Substitutions in a nanobody directed at RaiA

A tyrosine, set among the lysines and arginines of a helix, was the most distinctive residue of the site on the bacterial ribosome-associated translation inhibitor RaiA. The binder was a 117-residue nanobody, numbered sequentially rather than by an antibody scheme. Every structure and binding effect described here was predicted by computation, not measured.

Target sequence: MIEAITITGIKYDLDDTTKKYVTKKIGRLDRYLPKHARKSVTADVRLKEVNKDHGNKYEAEVVLTVPGGVVEASDSTVNMLAAVDIVEMKLMTQLRKYKQATMPHVGSRGVLSRFKRSYARES

Starting binder: QVQLVESGGGLVQAGGSLRLSCAASGITDNNWLMAWYRQDPGKQRALVARIRYAGLALYDDSVKGRFTISRDNAKNTVHLQMNSLKPEDTAVYYCNADHEFSNDEYWGQGTQVTVSS

Computed backbone of the complex, before any changes:
Amino acid sequence: MIEAITITGIKYDLDDTTKKYVTKKIGRLDRYLPKHARKSVTADVRLKEVNKDHGNKYEAEVVLTVPGGVVEASDSTVNMLAAVDIVEMKLMTQLRKYKQATMPHVGSRGVLSRFKRSYARES
Amino acid sequence: QVQLVESGGGLVQAGGSLRLSCAASGITDNNWLMAWYRQDPGKQRALVARIRYAGLALYDDSVKGRFTISRDNAKNTVHLQMNSLKPEDTAVYYCNADHEFSNDEYWGQGTQVTVSS
């Protein structure tokens, strides 16, 4: 489990239930890293209430610092825990690509990737 | 204790459909996330789809528009409707139950899906 996790609420009341959920879901993402990266990975989690004037939306943003760079994702929906779910899934996909790109095998070398938020809203 | 039993796997031709089912027992409250994962040989399990008690679902991009996850909270069953199947969908599919607020996580035994070209 990722031990270095910082969780910040930005205009959002961060309660213990949400902290437990985020710690569990984001903290288990080290499962998708090569063994040498698991001890050095850190997570910065920012939980925001956005678009108050047009209805309440909840945004989750997560930045993982890994050997060789960063892996990040963000998204928003009508429920904060659901926003964390979407971000977790985006990060799982990116970490699989990171692991494949950084493992010493055919066709891969030190590739870093960064994915922009909101690309999945229409699908 | 939660127990998960998958069914509905099998051999199907590319372009075909399968419906996976997961019967859950021992579900204690409304805070269980239900999911389908799949595992290729020699690889880690990958999340395919997840559904909340209230029905909000999310999907991996590779299956959006082809797969549909659903749950029946009265029967404690979860389904994965898999349409337009491709050979790359060949994997062992696992039902997963994960409690939102505890460390309780359970897996089914898995069901094989094989898509022939």

At the start, that tyrosine, target Y21, met binder L33 in CDR1, R52 in CDR2 and E100 in CDR3. Binder D98 and E105 paired with the target's basic stretch of K24, K25, R28 and R31, while binder R50 reached the acidic target residues D85 and E88. Binder L47 and L58 lay against target M89. Each step altered the best design so far, called the template, and was compared with it.

Step 1. L33G, R52L and Y59E were made together. Binder L33 had rested on target Y21, R52 had bonded to target Y21 and D85, and Y59 had grazed target M89. In silico, the set lowered predicted affinity sharply. No reliable pose emerged, perhaps because two partners of target Y21 changed at once.

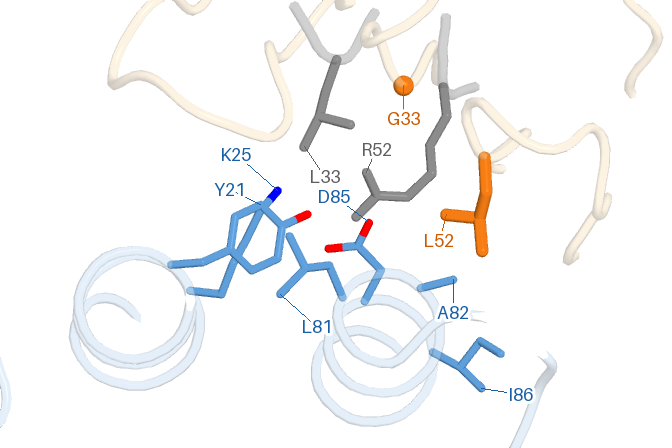
R52L and L33G near target Y21, K25 and D85, with old side chains gray, new ones orange and target residues blue. The close-ups each come from a single predicted structure, whose polar contacts are dashed; the text follows the consensus of the predictions, so the two can differ.

Step 2. L56F, E100D and F101Y changed residues that had, respectively, brushed target A82, lain on target Y21 and lain on target T17. The prediction was that they probably left the binder holding the target more tightly, and the variant became the template. F56 packed against target A82 and I86, and D100 stayed on target Y21. Y101 spread over target T17, K20 and Y21, with a backbone hydrogen bond to K20. Elsewhere, binder L33 left target Y21, and R50 traded its salt bridge with target D85 for a hydrogen bond to that residue's backbone. Broader aromatic packing may explain the gain, though no substitution was isolated.

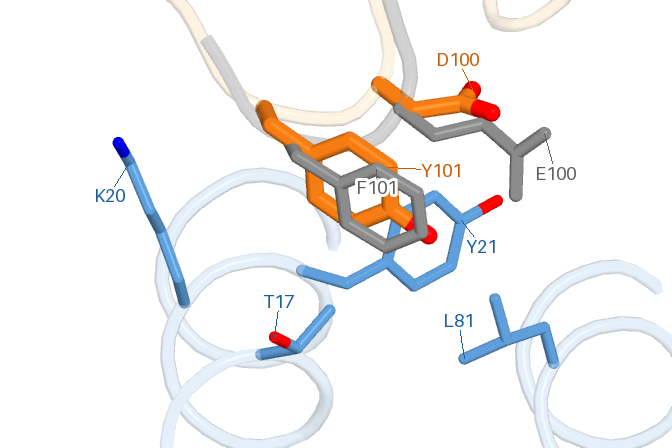
F101Y and E100D beside target T17, K20 and Y21.

Step 3. R52N replaced an arginine that had packed against and hydrogen-bonded to target Y21 while forming a salt bridge with target D85. For this binder, the substitution was predicted to hinder binding severely. The complex could not be placed with confidence. Short, neutral asparagine presumably could not span both partners, and nothing in this template made up for it.

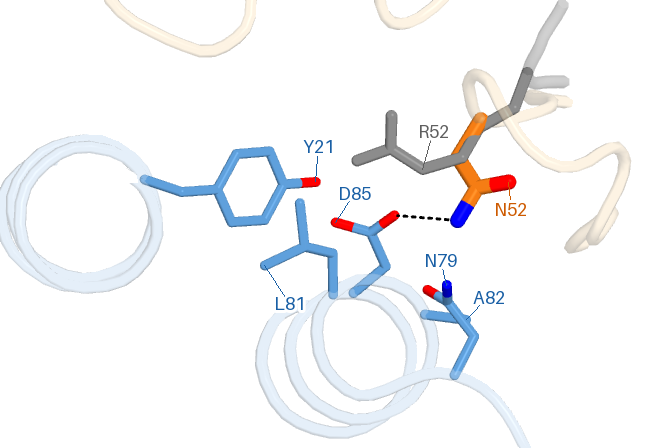
R52N with target Y21, A82 and D85.

Step 4. F56L, D100F and Y101S altered the residues covering target A82 and I86, target Y21, and target T17, K20 and Y21, in that order. The mutant was classified by computation as strongly affinity-reducing. It had no dependable pose. Losing two well-seated rings was a plausible cause, although the new ring at position 100 may also have fitted poorly.

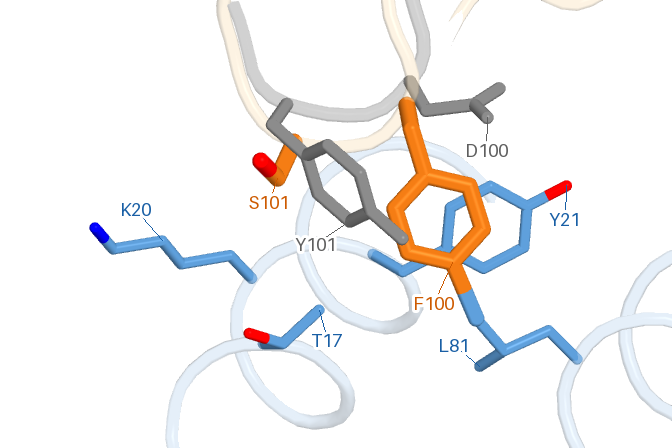
D100F and Y101S near target T17, K20 and Y21.

Step 5. L33Y, R52Y and Y59V came next. L33 and Y59 had only skimmed target K25 and M89, whereas R52 had engaged target Y21 and D85. Per the model, the trio probably lowered affinity a great deal. No clear binding mode remained. The uncompensated loss of a salt bridge, or crowding by two new tyrosines, could have been responsible.

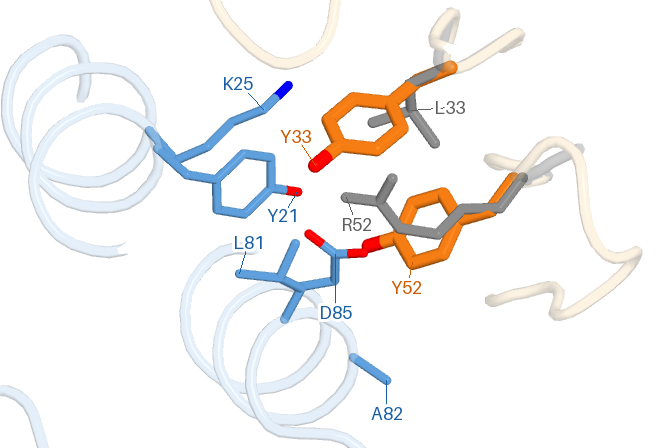
R52Y and L33Y overlaid on the template's pose, with target Y21, K25 and D85.

Step 6. Y59V, S102G and E105L were combined. Y59 had lightly touched target M89, S102 had made a backbone hydrogen bond to target K24, and E105 had paired with target R28 and R31. In silico, expected affinity fell steeply. The pose was uncertain. Leucine cannot offset two arginines' charge, and glycine may have loosened CDR3.

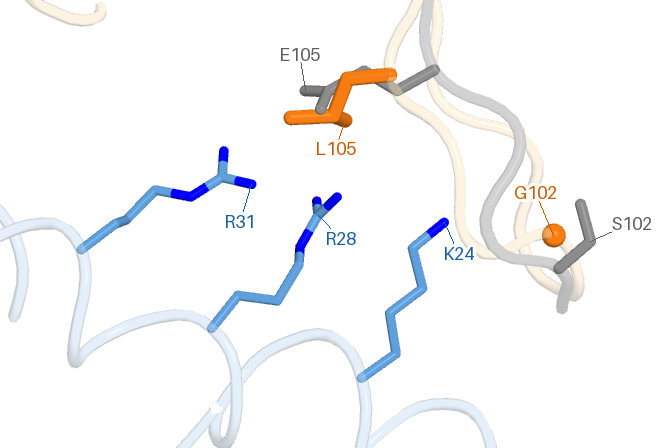
E105L and S102G on the template's pose, beside target K24, R28 and R31.

Step 7. R52K, F56N and S102T replaced, in turn, the partners of target Y21 and D85, target A82 and I86, and target K24. Probably, by the model's account, they made the binder hold more tightly, and all three entered the template. K52 kept the hydrogen bond and salt bridge, T102 kept the backbone bond, and N56 had no lasting contact. Target K25 switched its salt bridge from binder D98 to D100. With packing lost at position 56, the contacts did not readily explain the gain.

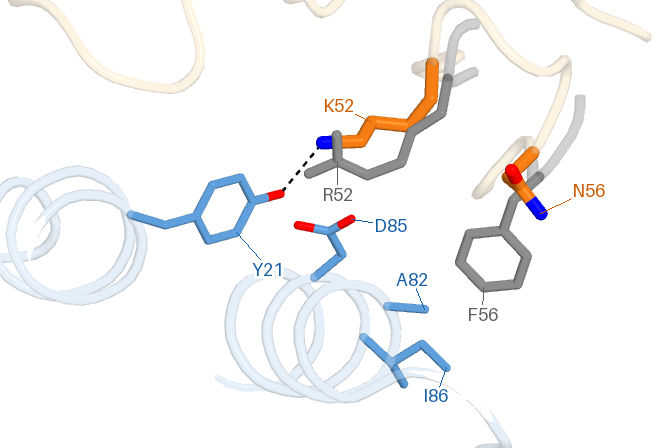
R52K and F56N with target Y21, A82, D85 and I86.

Step 8. L58V, Y59N and T102N were introduced. L58 had lain across target D85, I86 and M89, Y59 had grazed M89, and the T102 backbone had bonded to target K24. For this binder, they greatly hindered modelled binding. V58 reached only target M89, N59 made no stable contact, and binder Y101 slipped off target K20, although N102 preserved the backbone bond. Thinner packing was the likely cost.

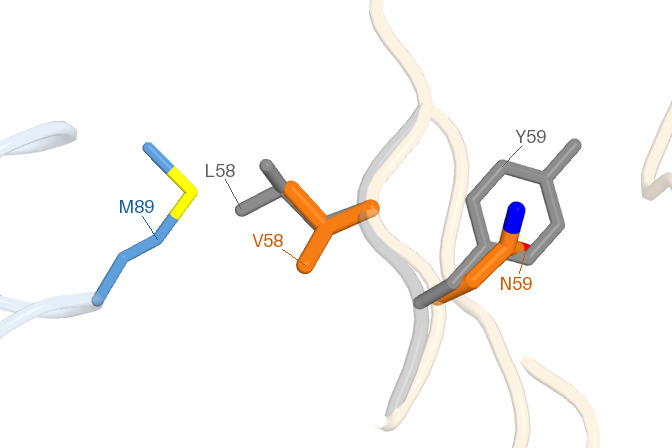
L58V and Y59N near target M89, with the old binder overlaid on the new pose.

Step 9. T102S trimmed a methyl group from the residue whose backbone bonded to target K24. The mutant's predicted class was roughly affinity-neutral, and the template kept T102. Serine made the same bond, which suggested that the methyl group contributed little.

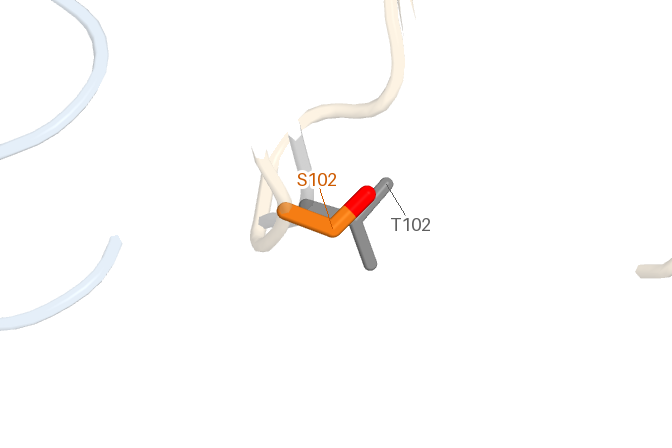
T102S, with no target residue near enough to draw.

Step 10. N103R put a long cation where asparagine had just reached target M1 and K24. Per the model, it probably lowered affinity by a wide margin. No trustworthy pose was found. In this template, the added charge may have been repelled by target K24 and R28.

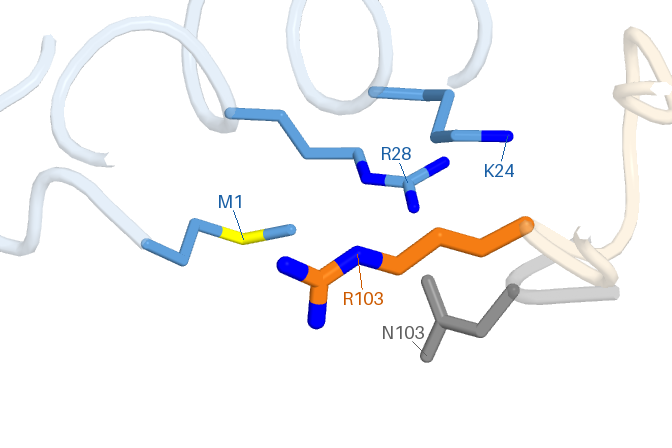
N103R overlaid on the template's pose, with target M1, K24 and R28.

Step 11. L33I, D100G and Y101R were tried together. L33 had brushed target K25, D100 had lain on target Y21 and K25 and salt-bridged the latter, and Y101 had covered target T17, K20 and Y21. In silico, they caused a large drop in predicted affinity. The binder's placement was unresolved. Removing an acid and adding a base probably suited this lysine-rich helix poorly.

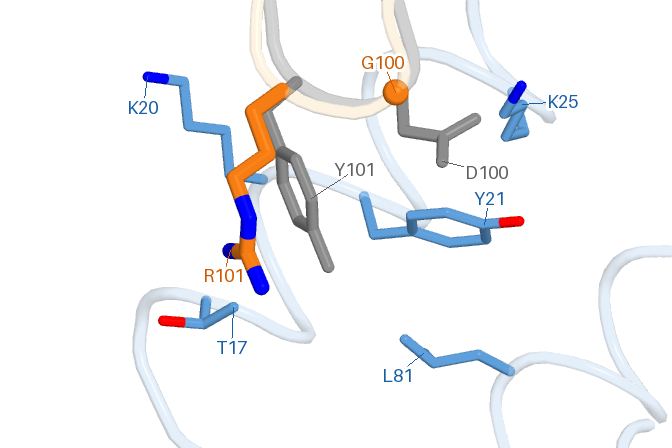
Y101R and D100G on the template's pose, near target T17, K20, Y21 and K25.

Step 12. R50L, H99K and E105W changed three polar contacts. R50 had bonded to target E88 and the backbone of target D85, the H99 backbone to target K24, and E105 to target R28 and R31. The modelled binder probably held the target far less tightly. It lacked a convincing pose, possibly because salt bridges to both the acidic and basic patches were removed.

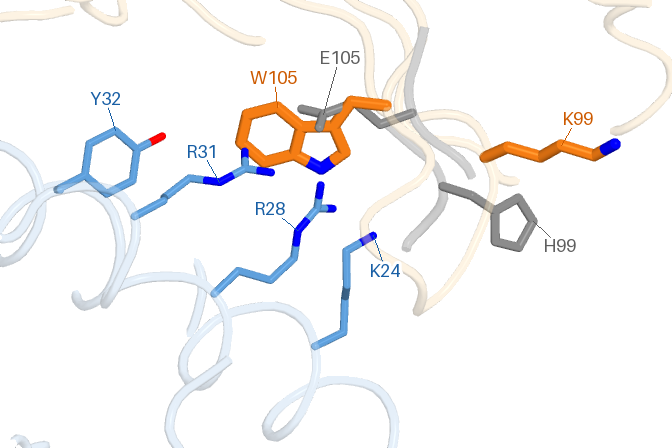
E105W and H99K on the template's pose, with target K24, R28, R31 and Y32.

Step 13. L33E placed an acid where leucine had scarcely met target K25. For this binder, it was predicted to be about binding-neutral and was not kept. E33 formed a salt bridge with target K25 but sat near the like-charged target D85. Binder D100 lost its own bridge to that lysine, binder R50 came close to the lysine's like charge, and binder Q44 gained packing against target Y32. Gains and costs seemed to cancel.

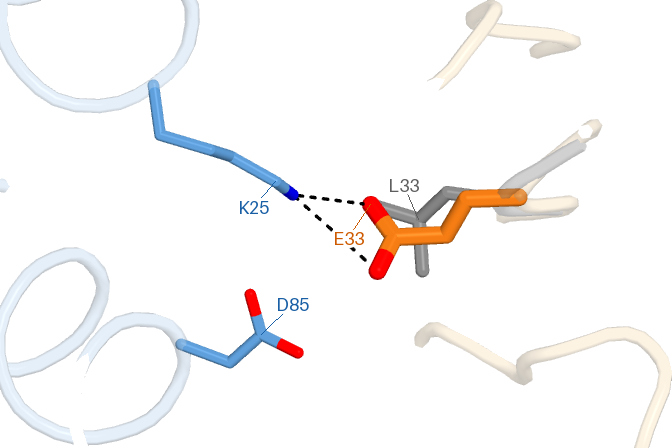
L33E with target K25 and D85.

Step 14. D100L, Y101F and E105G were made in CDR3. D100 had engaged target Y21 and K25, Y101 had covered target T17, K20 and Y21, and E105 had bridged target R28 and R31. Computation classed the mutant as heavily affinity-reducing. No pose was well supported. Because F101 had been compatible with the starting complex, the two lost acids were the likelier cause.

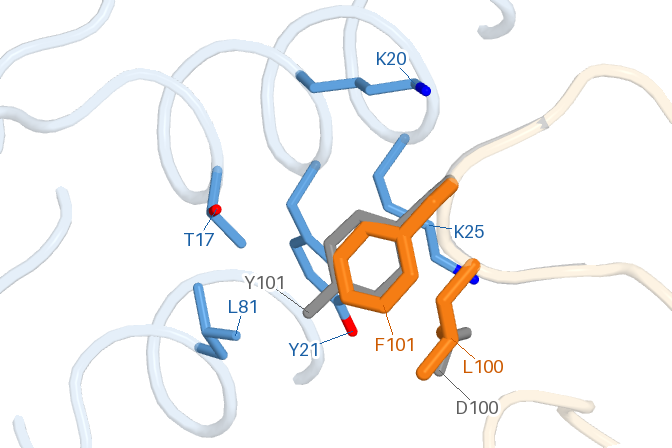
Y101F and D100L on the template's pose, beside target T17, K20, Y21 and K25.

Step 15. N56F replaced an asparagine that had no persistent target contact. Per the model, it probably boosted affinity, and it was carried forward. The ring again lay on target A82 and I86, and burying that nonpolar patch was the likely benefit. This single substitution also suggested that step 7 had succeeded despite F56N.

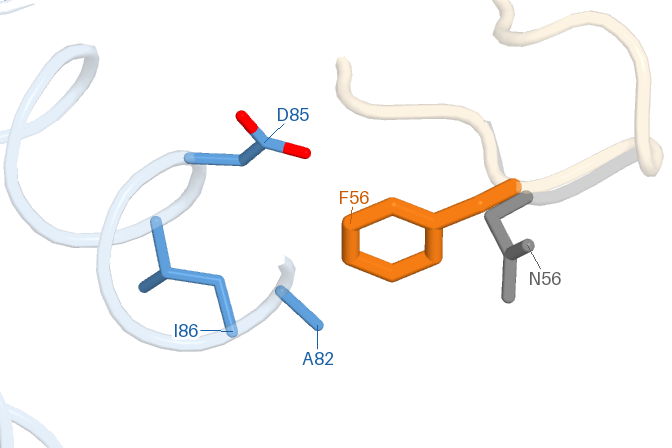
N56F beside target A82, D85 and I86.

Step 16. L58Y, Y59N and E105M followed. L58 had covered target D85, I86 and M89, Y59 had skimmed M89, and E105 had paired with target R28 and R31. In silico, the expected affinity was much lower. The model settled on no pose. Tyrosine may have been too bulky at position 58, and methionine offered the target's arginines no charge.

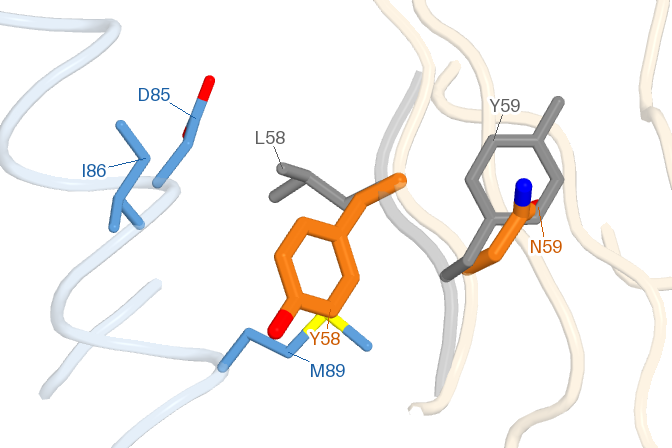
L58Y and Y59N on the template's pose, with target D85, I86 and M89.

Step 17. T102S was repeated with F56 now present, again at the backbone contact with target K24. The binder was predicted to hold about as tightly as before, so T102 stayed. The hydrogen bond persisted, as would be expected of a main-chain contact.

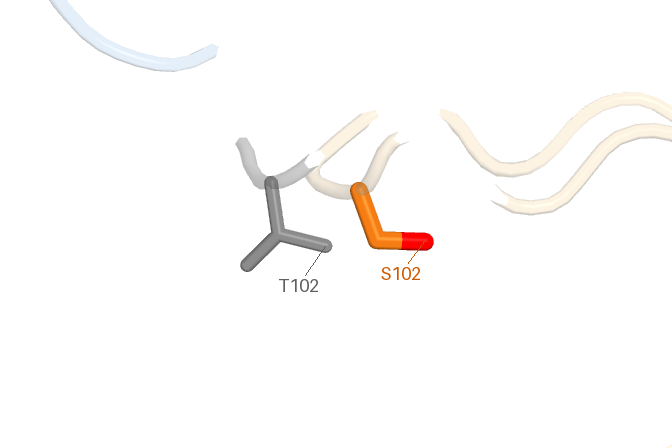
T102S, without any target residue in drawing range.

Step 18. L58R, Y101T and T102S altered, respectively, the residues on target D85, I86 and M89, on target T17, K20 and Y21, and at target K24. For this binder, they hindered computed binding badly. No firm pose resulted. Since T102S alone had been neutral, lost packing at position 58, 101 or both was the probable cause.

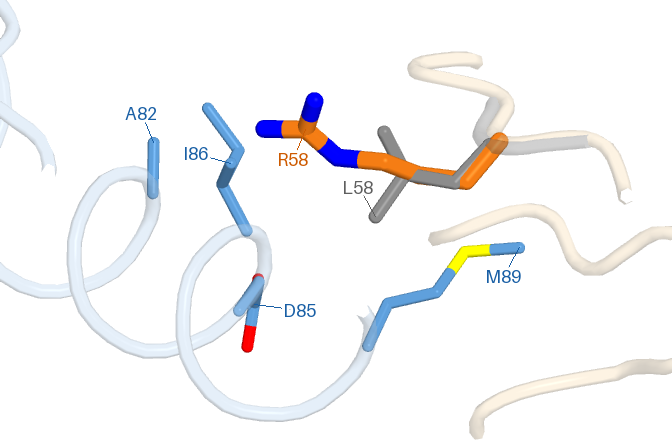
L58R on the template's pose, near target A82, D85, I86 and M89.

Step 19. L33E, K52N and N103R were combined. L33 had grazed target K25, and N103 target M1 and K24. K52 had bonded to target Y21 and D85 while lying near the like-charged target K25. The mutant was classified as affinity-enhancing in the prediction and became the template. E33 formed salt bridges with target K25 and R28, N52 only brushed target D85, and R103 lay on target M1 and paired with target E3. Binder E105 lost its bridge to target R28. Binder R50 exchanged its hydrogen bond to target D85 for packing and sat near target K25 and R28. Singly, on earlier templates, E33 had been neutral and N52 and R103 very costly, so the three probably depended on their context. One reading was that adding an acid and removing a lysine offset the new arginine's charge.

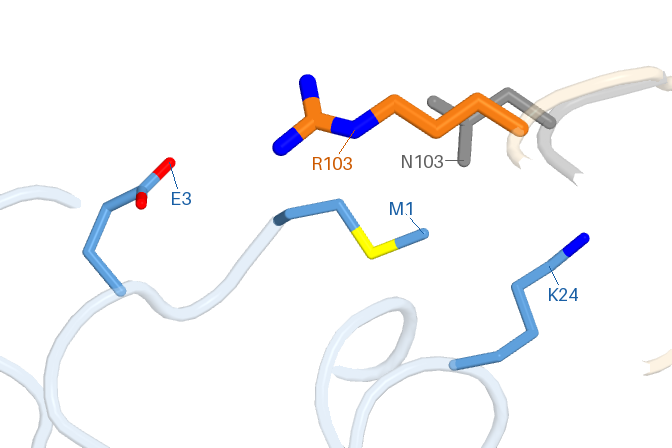
N103R with target M1, E3 and K24.

The design from step 19 was the best overall and was predicted to bind far better than the start. It carried L33E, R52N, L56F, E100D, F101Y, S102T and N103R.

Final binder: QVQLVESGGGLVQAGGSLRLSCAASGITDNNWEMAWYRQDPGKQRALVARINYAGFALYDDSVKGRFTISRDNAKNTVHLQMNSLKPEDTAVYYCNADHDYTRDEYWGQGTQVTVSS

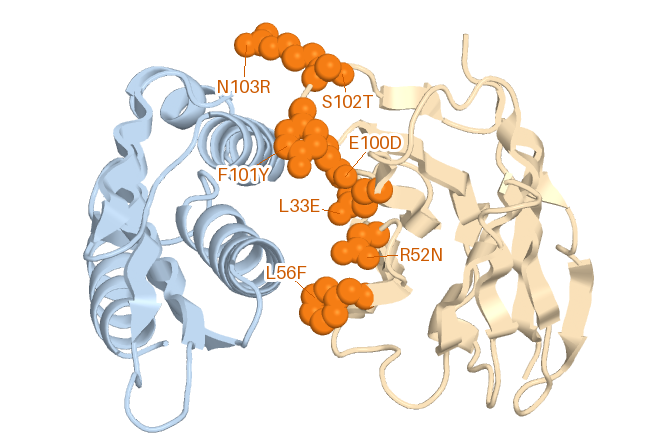
The whole final complex, with the target pale blue, the binder pale orange and side chains that differ from the start as orange spheres.

The predictions favored a binder that met the target's basic helix with acids. Binder E33, D98, D100 and E105 together paired with target K24, K25, R28 and R31, and binder D60 with target R96. Binder arginines sat where an acid could answer them, R50 at target D85 and E88 and R103 at target E3. Binder positions 99 and 102 held target K24 through the backbone, and serine and threonine served about equally at 102.

For packing, the predictions favored phenylalanine at binder position 56 over target A82 and I86, the only gain isolated by a single substitution. The best design also kept leucine at 58 against target I86 and M89, and tyrosine at 101 across target T17, K20 and Y21. The binder's framework added contacts that were never varied, with L47 on target M89 and M92 and Q44 bonded to target R31 and K99.

The predictions disfavored sets that removed the acid at binder position 100 or 105, the ring at 101 or the leucine at 58, although none of those losses was tested alone. They also disfavored removing the positive charge at 52 or adding one at 103, except when both came together with E33, so charges at this interface were best judged as a group.